# Lab notebook: single substitutions in a nanobody against a chitobiase/beta-hexosaminidase C-terminal domain-containing protein from Geomonas

Target, chitobiase/beta-hexosaminidase C-terminal domain-containing protein (Geomonas): MRNLLTIAMVLITLSGCGGGGESTSYNEYWGPRTRAIPPGGTYTSPQNVTLEVYASGAGGPHPIYYTTDGSDPTTASTIFTQKIPITKDTTLKFFGTSIGPNDGIAKEKVNTEKYVILP

Starting nanobody, numbered sequentially along the chain: EVKLVESGGGLVQPGGSLRLSCAASGSTVIFYLMGWYRQTPGKQRDLVADISSKGYTTYGDSVKGRFTISRDNTKNTVYLQMNSLKPEDTAVYYCYGLDKSLARYWGQGTQVTVSS

Folding the sequences together gives this model.
């Protein structure tokens, strides 16, 4: 079970880091926790990367948004629906979202995975 | 059919303020997020701010502290209060909506020009 205290312990009082949230409410992230499989690292061959939700405080769906050009993703970015081919050095950034009660949406903090693909 | 209609753009001097509005018309669509992107010629649209139906906000780094997004769910309308405007805020500002089916909606855009 993921513990919201982990987020709080890093931030005390859990203010949103990066783009927003500080002006409206002092919420923990209700968004899911996501990960890339395989994780970032150095590989001797191309990788097909899956993004998955491994923890969530709310029922689904949990759309995951990503970029491969190093830019921060937004909900206008590509939605993960199929494995991501990584054939060259790539910075993959992604975040999951949850639909909360009363039609709210919660966003995970952006994750970054760096892939080095050796010739 | 859902339409997002922006208003409130215009010409303003550096240090000035503008308030943008965007209303969703013609539908009972519930938007999980509404927000604003901006685009300068030759560049991709950048997130300015978005806000969930519960009031959770995200701001682009360059506007944090100067812009405030808000939302009136009863009018299906999102607002962007832009203070302390700088020439680099000059762009076409697009209203954005994300509905329950993850369909993405864009307005036609409104020009904001910050010039002395």
């Amino acid at each position: 079970m993921r513990n919201l205290l982990t987020i709080a312990m890093v931030l005390i009082t859990l203010s949103g880091c990066g783009g927003g949230g500080e002006s409206t409410s002092y919420n923990e992230y209700w968004g899911p926790r996501t990960r890339a499989i395989p994780p970032g690292g150095t590989y001797t061959s191309p990788q097909n990367v899956t993004l998955e939700v491994y923890a969530s405080g709310a029922g689904g769906p949990h759309p995951i948004y990503y970029t491969t050009d190093g830019s921060d993703p937004t909900t206008a970015s590509t939605i993960f629906t199929q494995k991501i081919p990584i054939t060259k050095d790539t910075t993959l950034k992604f975040f999951g979202t949850s639909i909360g009660p009363n039609d709210g949406i919660a966003k995970e903090k952006v994750n970054t995975e760096k892939y080095v693909i050796l010739p | 059919e859902v339409k997002l209609v922006e208003s409130g753009g215009g010409l303003v001097q550096p240090g000035g303020s503008l308030r943008l509005s965007c209303a969703a018309s013609g539908s009972t669509v519930i938007f999980y997020l509404m927000g604003w992107y901006r685009q300068t010629p030759g560049k991709q649209r950048d997130l300015v701010a978005d806000i969930s139906s519960k009031g959770y906000t995200t701001y682009g780094d360059s506007v944090k502290g100067r812009f405030t997004i808000s939302r009136d769910n009863t009018k299906n309308t999102v607002y962007l209060q832009m203070n302390s405007l700088k020439p680099e805020d000059t762009a076409v500002y697009y209203c954005y909506g994300l509905d329950k089916s993850l369909a993405r909606y864009w307005g036609q855009g409104t020009q904001v020009t910050v010039s002395s």

Every structure here is a prediction, and every change in binding is a computer model's judgement of those predicted interfaces; nothing has been measured.

## T to Q at position 58

The first mutant carries T to Q at position 58, in CDR2, and the modelled interface deteriorates sharply. The starting design remains the template. There, T58 hydrogen-bonds to the target's K107, a lysine on a strand. With Q58 the model no longer settles on a binding pose, so no replacement contact can be read. Glutamine is also polar and could in principle hydrogen-bond, so polarity alone is evidently not enough; its greater length may be what fits poorly beside K107.

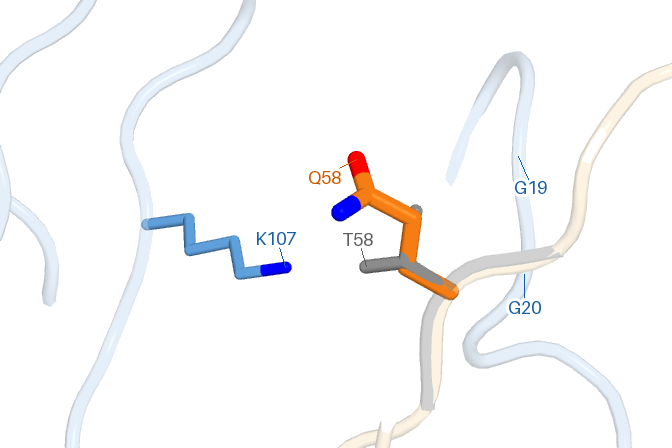
Close-up of T to Q at position 58, laid onto the earlier design's pose, with the old side chain in gray, the new one in orange and target residues G19, G20 and K107 in blue. Each close-up shows one of several predicted models, with close polar atoms joined by dashes; the text counts only contacts that most of the models share.

## Y to N at position 96

Y to N at position 96, in CDR3, scores far below the template, which stays unchanged. Y96 is a busy residue: it hydrogen-bonds to T75 of the target, both to its backbone and to its side chain, and packs against T75 and A76 in the same loop. The N96 mutant yields no trustworthy pose. Asparagine keeps some hydrogen-bonding ability but has no aromatic ring, so the likely loss is the broad surface that covers this loop.

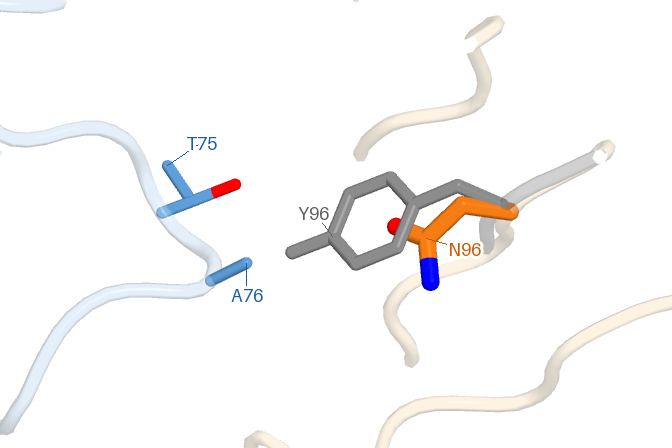
Close-up of Y to N at position 96, laid onto the earlier design's pose, with target residues T75 and A76.

## R to F at position 104

Substituting R to F at position 104, late in CDR3, is computed to be strongly unfavorable, and the template is kept. R104 reaches the target's loop at two points, hydrogen-bonding to the backbone of T75 and of S77, while also packing on I79 at the start of a strand. The F104 interface is not predicted with any confidence. Phenylalanine could offer I79 a greasy surface, but its side chain cannot hydrogen-bond to the backbone, which probably leaves those polar groups unsatisfied.

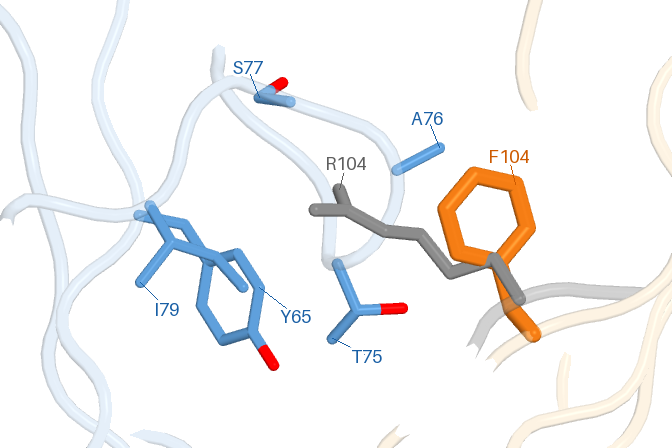
Close-up of R to F at position 104, laid onto the earlier design's pose, with target residues Y65, T75, A76, S77 and I79.

## Y to W at position 96

Y to W at position 96 makes a far poorer predicted binder, so the template stands. The substitution returns to the tyrosine that hydrogen-bonds to T75 and packs on T75 and A76. Tryptophan keeps an aromatic ring, yet the model again finds no pose it trusts. Taken with the asparagine result, this suggests that an aromatic surface alone does not suffice here: tryptophan is bulkier and lacks tyrosine's hydroxyl, and either difference could matter.

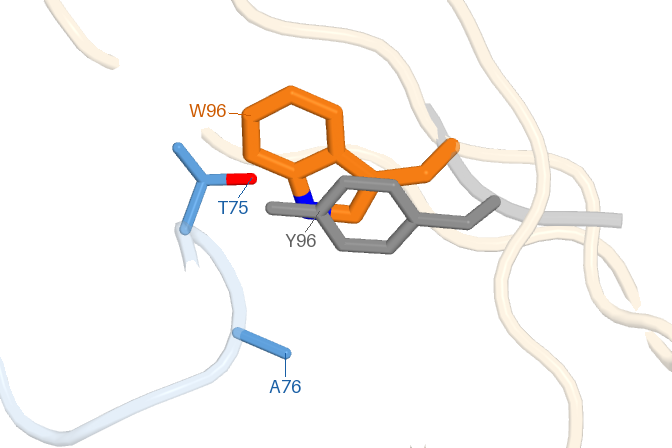
Close-up of Y to W at position 96, with target residues T75 and A76.

## L to M at position 98

For L to M at position 98, in CDR3, the predicted effect is close to nil, and the template is not replaced. L98 packs on the target's T75. M98 makes only light contact with T75, spread also over Y65 and I105. Both side chains are hydrophobic and similar in size, which plausibly explains why the exchange is nearly neutral: the contact becomes more diffuse without changing in character.

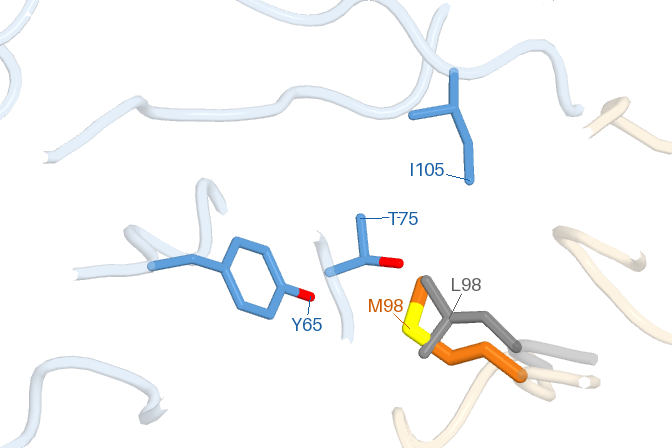
Close-up of L to M at position 98, with target residues Y65, T75 and I105.

## S to F at position 52

The modelled interface deteriorates greatly with S to F at position 52, in CDR2, and the template carries on as before. S52 does little visible work, just grazing the target's I105. A larger hydrophobic residue beside an isoleucine might look attractive, but no dependable pose emerges for F52. The probable reason is size: a small serine fits where a phenylalanine ring may not.

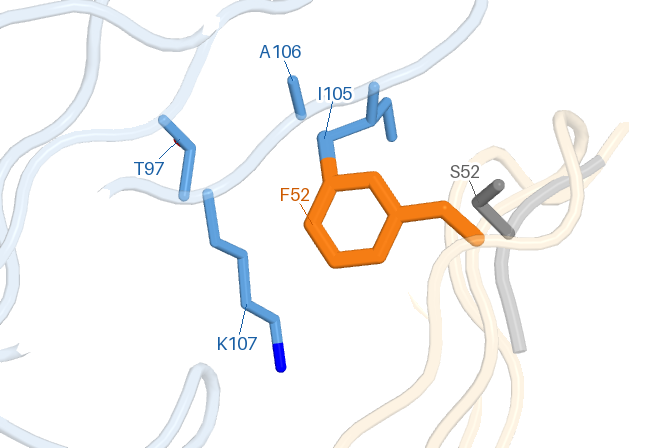
Close-up of S to F at position 52, with target residues T97, I105, A106 and K107.

## L to F at position 33

L to F at position 33, in CDR1, scores far below the template and is not carried forward. L33 packs on three target residues at once: T75 in a loop, and I105 and K107 on a strand. The F33 mutant loses its confident placement altogether. Since phenylalanine is also hydrophobic, greasiness is not what is missing; the larger, rigid ring is the more likely difficulty at a spot that leucine already fills.

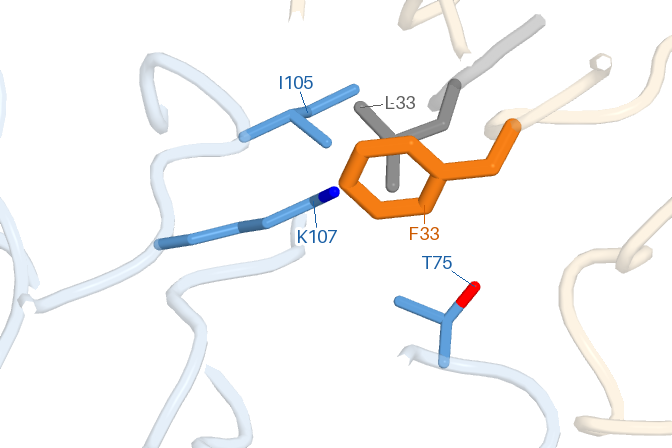
Close-up of L to F at position 33, with target residues T75, I105 and K107.

## T to P at position 58

A second substitution at position 58, T to P, is again computed to be highly unfavorable, leaving the template in place. The residue at stake is the threonine that hydrogen-bonds to the target's K107. Proline has no polar side-chain group to make that bond, and the model offers no reliable pose for P58. Glutamine, which is polar but longer, fares badly here too, so the position appears to ask for both threonine's polarity and its compact size.

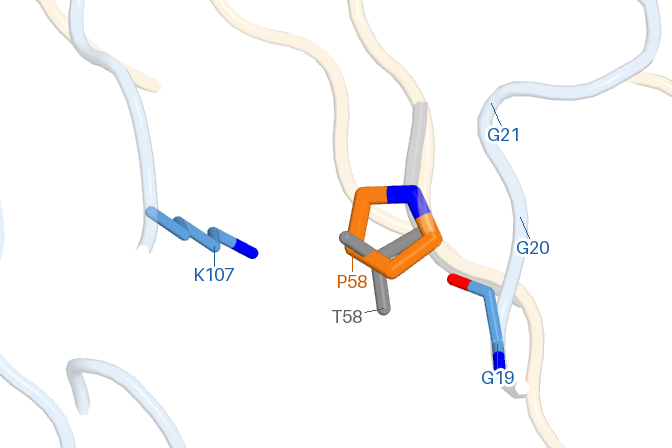
Close-up of T to P at position 58, laid onto the earlier design's pose, with target residues G19, G20, G21 and K107.

## S to R at position 52

S to R at position 52 gives a much poorer predicted binder, and the template does not change. The serine merely brushes I105 of the target. R52 brings length and positive charge to this spot, and the predicted pose falls apart. Phenylalanine, large but uncharged, does the same, so bulk is the simplest shared explanation, though charge may add to the problem for arginine.

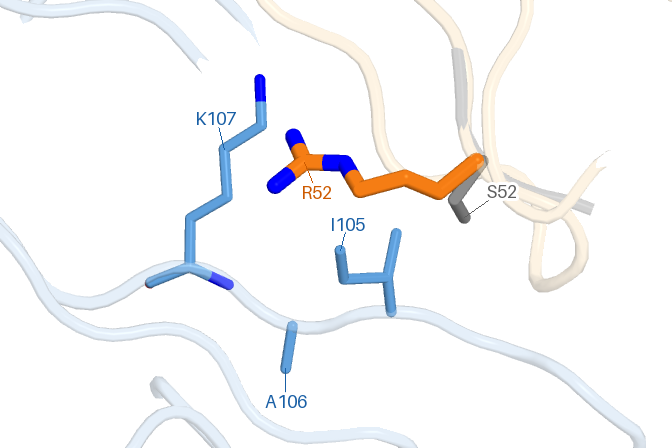
Close-up of S to R at position 52, laid onto the earlier design's pose, with target residues I105, A106 and K107.

## R to I at position 104

With R to I at position 104 the predicted effect is strongly negative; the template keeps its arginine. That arginine hydrogen-bonds to the backbone of T75 and S77 and packs on I79. Isoleucine could meet I79 as one hydrophobic residue to another, but it cannot hydrogen-bond through its side chain, and I104 ends without a confident pose. Phenylalanine shares that limitation and that result, which points to the polar contacts as the part that matters.

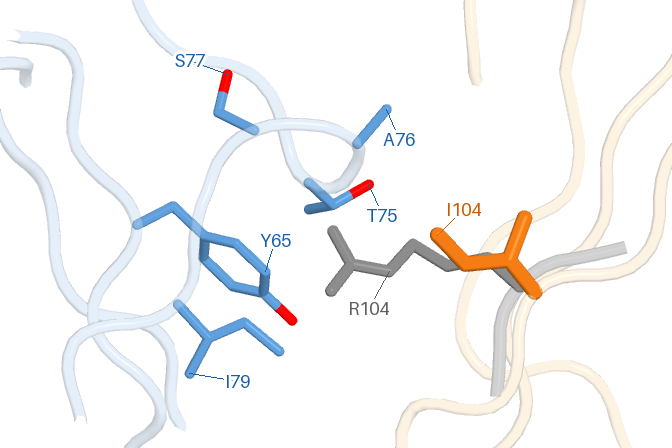
Close-up of R to I at position 104, laid onto the earlier design's pose, with target residues Y65, T75, A76, S77 and I79.

## K to R at position 100

K to R at position 100, in CDR3, scores about level with the template, which is retained. K100 forms a salt bridge with the target's D103 and packs on it. Arginine preserves the positive charge, yet the pose shifts and R100 holds no steady contact with the target. Elsewhere, S52 now packs on I105. That gain may offset some of the loss, but the contacts do not fully explain why the outcome is so nearly neutral.

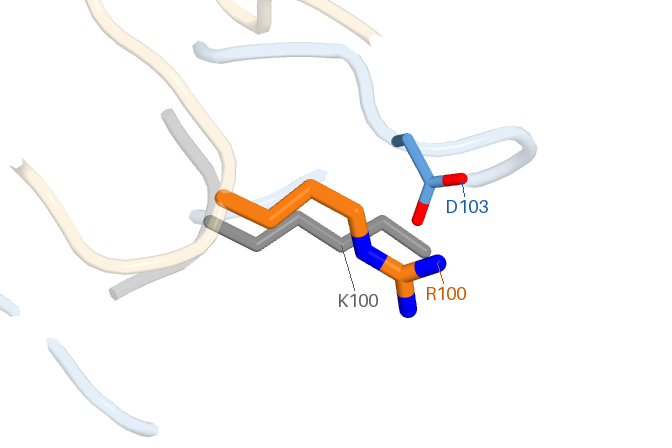
Close-up of K to R at position 100, with target residue D103.

## S to R at position 53

S to R at position 53, in CDR2, is a better predicted binder, and this mutant becomes the template. S53 hydrogen-bonds to the backbone of the target's D103. R53 gives up that bond and packs on D103 instead, while L33 loses its packing on I105. The likely benefit is charge: a positive side chain now lies against a negative one, although the model shows no formal salt bridge between them.

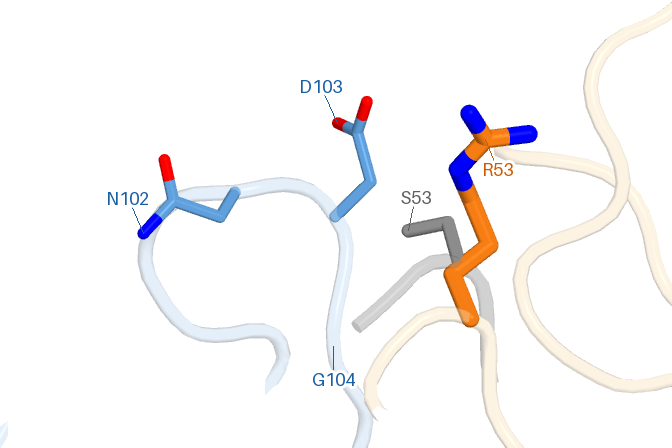
Close-up of S to R at position 53, with target residues N102, D103 and G104.

## Y to L at position 32

The modelled interface improves with Y to L at position 32, in CDR1, and the new template carries both L32 and R53. Y32 packs on I99, D103 and I105 of the target, and L32 packs on the same three. The differences lie next door: L33 packs on I105 again, and K100 gains packing on D103. A smaller, non-aromatic side chain may let these neighbours sit closer to the target.

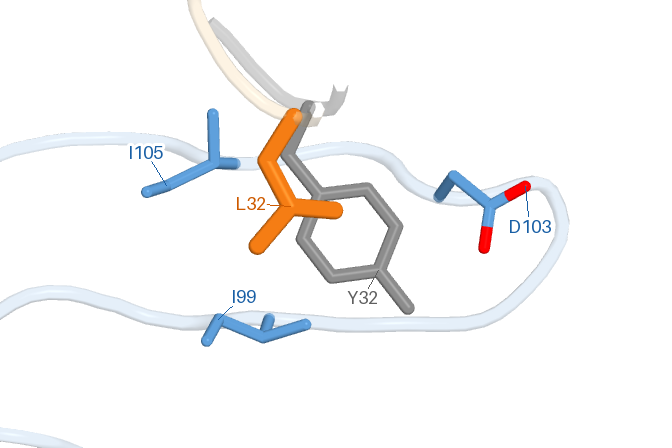
Close-up of Y to L at position 32, with target residues I99, D103 and I105.

## L to H at position 98

L to H at position 98 scores below the template, which is kept. L98 packs on T75. H98 retains that contact and adds both packing on and a hydrogen bond to the target's Y65, so by contact count it looks richer. Against this, R104 loses its packing on A76. Histidine is also more polar than leucine, and the nearly neutral methionine mutant suggests that hydrophobic character is what suits this place.

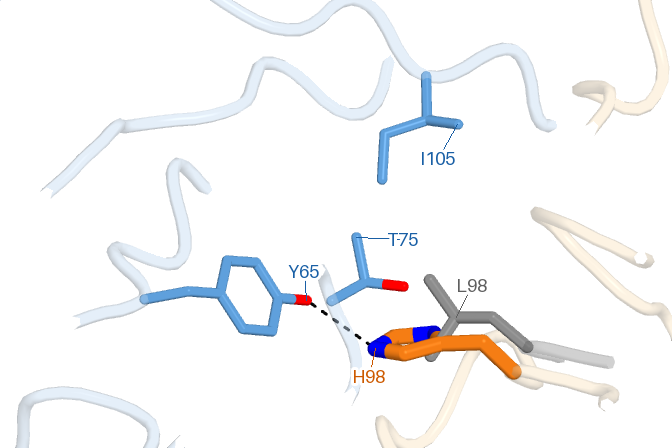
Close-up of L to H at position 98, with target residues Y65, T75 and I105.

## R to Q at position 104

R to Q at position 104 is computed to be unfavorable, though less drastically than F or I at the same position, and the template stays. R104 now packs on A76 as well as I79, besides its hydrogen bonds to the backbone of T75 and S77. Q104 keeps the bond to T75 and the packing on A76 but loses S77 and I79, and the pose shifts. Glutamine is polar but shorter and uncharged, which plausibly accounts for a partial rather than complete loss.

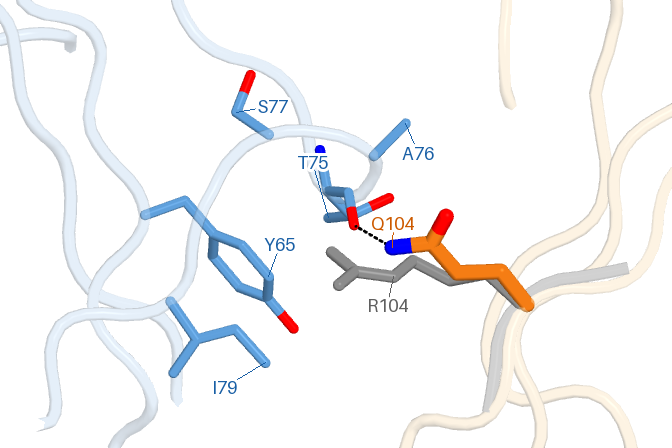
Close-up of R to Q at position 104, with target residues Y65, T75, A76, S77 and I79.

## Y to N at position 96, on the newer template

Repeated in the presence of L32 and R53, Y to N at position 96 again scores far below the template, which remains. Y96 still hydrogen-bonds to T75, through both its backbone and its side chain, and packs on A76. N96 again leaves the model without a credible pose. The two substitutions made since the first attempt do not compensate for losing tyrosine, whose aromatic surface asparagine cannot supply.

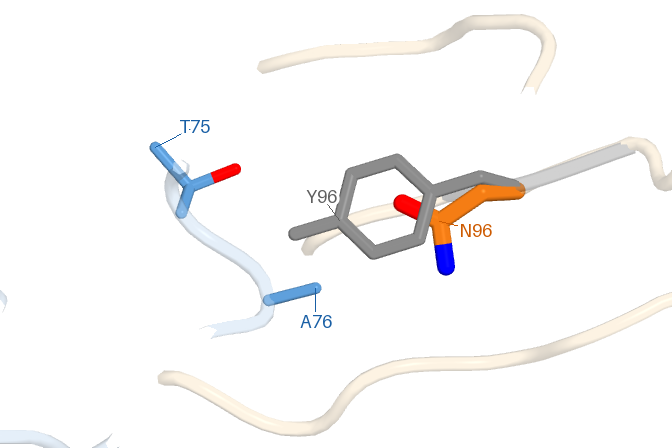
Close-up of Y to N at position 96, laid onto the earlier design's pose, with target residues T75 and A76.

## I to R at position 30

I to R at position 30, in CDR1, leaves the predicted score essentially unchanged, so the template keeps I30. That isoleucine packs on the target's D103. R30 forms a salt bridge with D103, and Y56 gains packing on the target's Y26, but K100 loses its packing on D103. One acidic residue already has K100 and R53 beside it, so a third positive charge probably adds little.

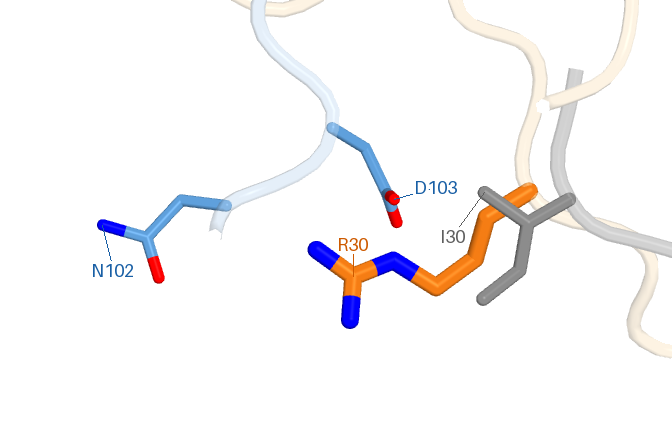
Close-up of I to R at position 30, with target residues N102 and D103.

## L to F at position 32

L to F at position 32 scores far below the template, which is retained. F32 packs on I99, D103 and I105, exactly as L32 does, so its own contacts do not reveal the problem. The pose shifts, however, and K100 loses both its packing on D103 and its salt bridge with it. Losing that charge pairing is a likely part of the drop; why phenylalanine fares so badly where tyrosine had been workable is not clear from the contacts.

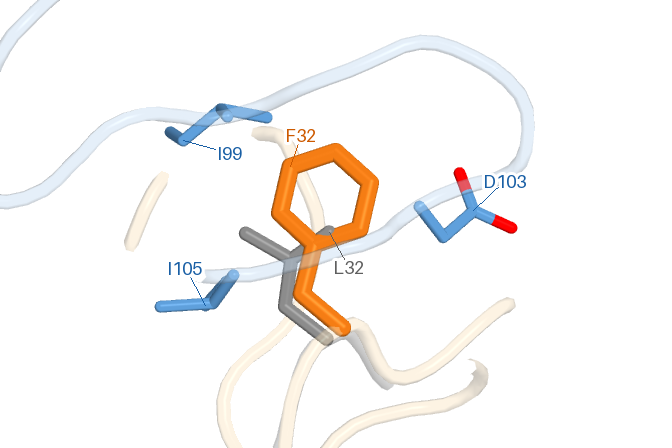
Close-up of L to F at position 32, with target residues I99, D103 and I105.

## The final design

The best design overall is the starting nanobody with S to R at position 53 and Y to L at position 32. It scores far above the start, and its predicted interface is confident. Compared with the start, Y56 now hydrogen-bonds to and packs on the target's E28, and K64 packs on G19; neither gain can be assigned to one substitution alone.

Final nanobody: EVKLVESGGGLVQPGGSLRLSCAASGSTVIFLLMGWYRQTPGKQRDLVADISRKGYTTYGDSVKGRFTISRDNTKNTVYLQMNSLKPEDTAVYYCYGLDKSLARYWGQGTQVTVSS

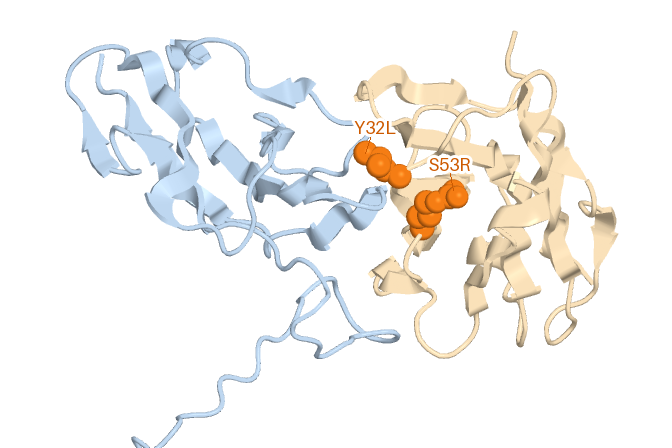
The whole final complex, target in pale blue and binder in pale orange, with the side chains that differ from the start as orange spheres.

## What this target wants from a binder

The predictions favor a binder that grips two areas of the target: the loop around T75 to S77, and the strand residues I99, D103, I105 and K107.

At the loop, position 96 favors tyrosine, which combines an aromatic surface with hydrogen bonds to T75; neither asparagine nor tryptophan replaces it. Position 104 favors arginine, long and able to hydrogen-bond to the backbone of T75 and S77. Glutamine keeps part of this, while hydrophobic residues fail. Position 98 favors a hydrophobic side chain, with leucine and methionine about equal and histidine worse.

Around D103, positive charge suits the target, as arginine at position 53 and lysine at position 100 suggest. The benefit seems limited, since arginine at position 30 adds a salt bridge without improving the score, and arginine at position 100 is neutral despite losing steady contact.

On the strands, leucine is favored at positions 32 and 33, and phenylalanine is predicted to be poor at both. Position 58 calls for threonine, small and polar, to meet K107. D50 forms a salt bridge with that same lysine and is best left alone, though no substitution tests it. Position 52 should stay small, as both large residues tried there are strongly unfavorable.

The broader caution is to avoid adding bulk where the fit is already close, and to avoid trading a side chain that hydrogen-bonds for one that only packs. A longer contact list is not a safe guide either: histidine at position 98 gains contacts and still scores worse.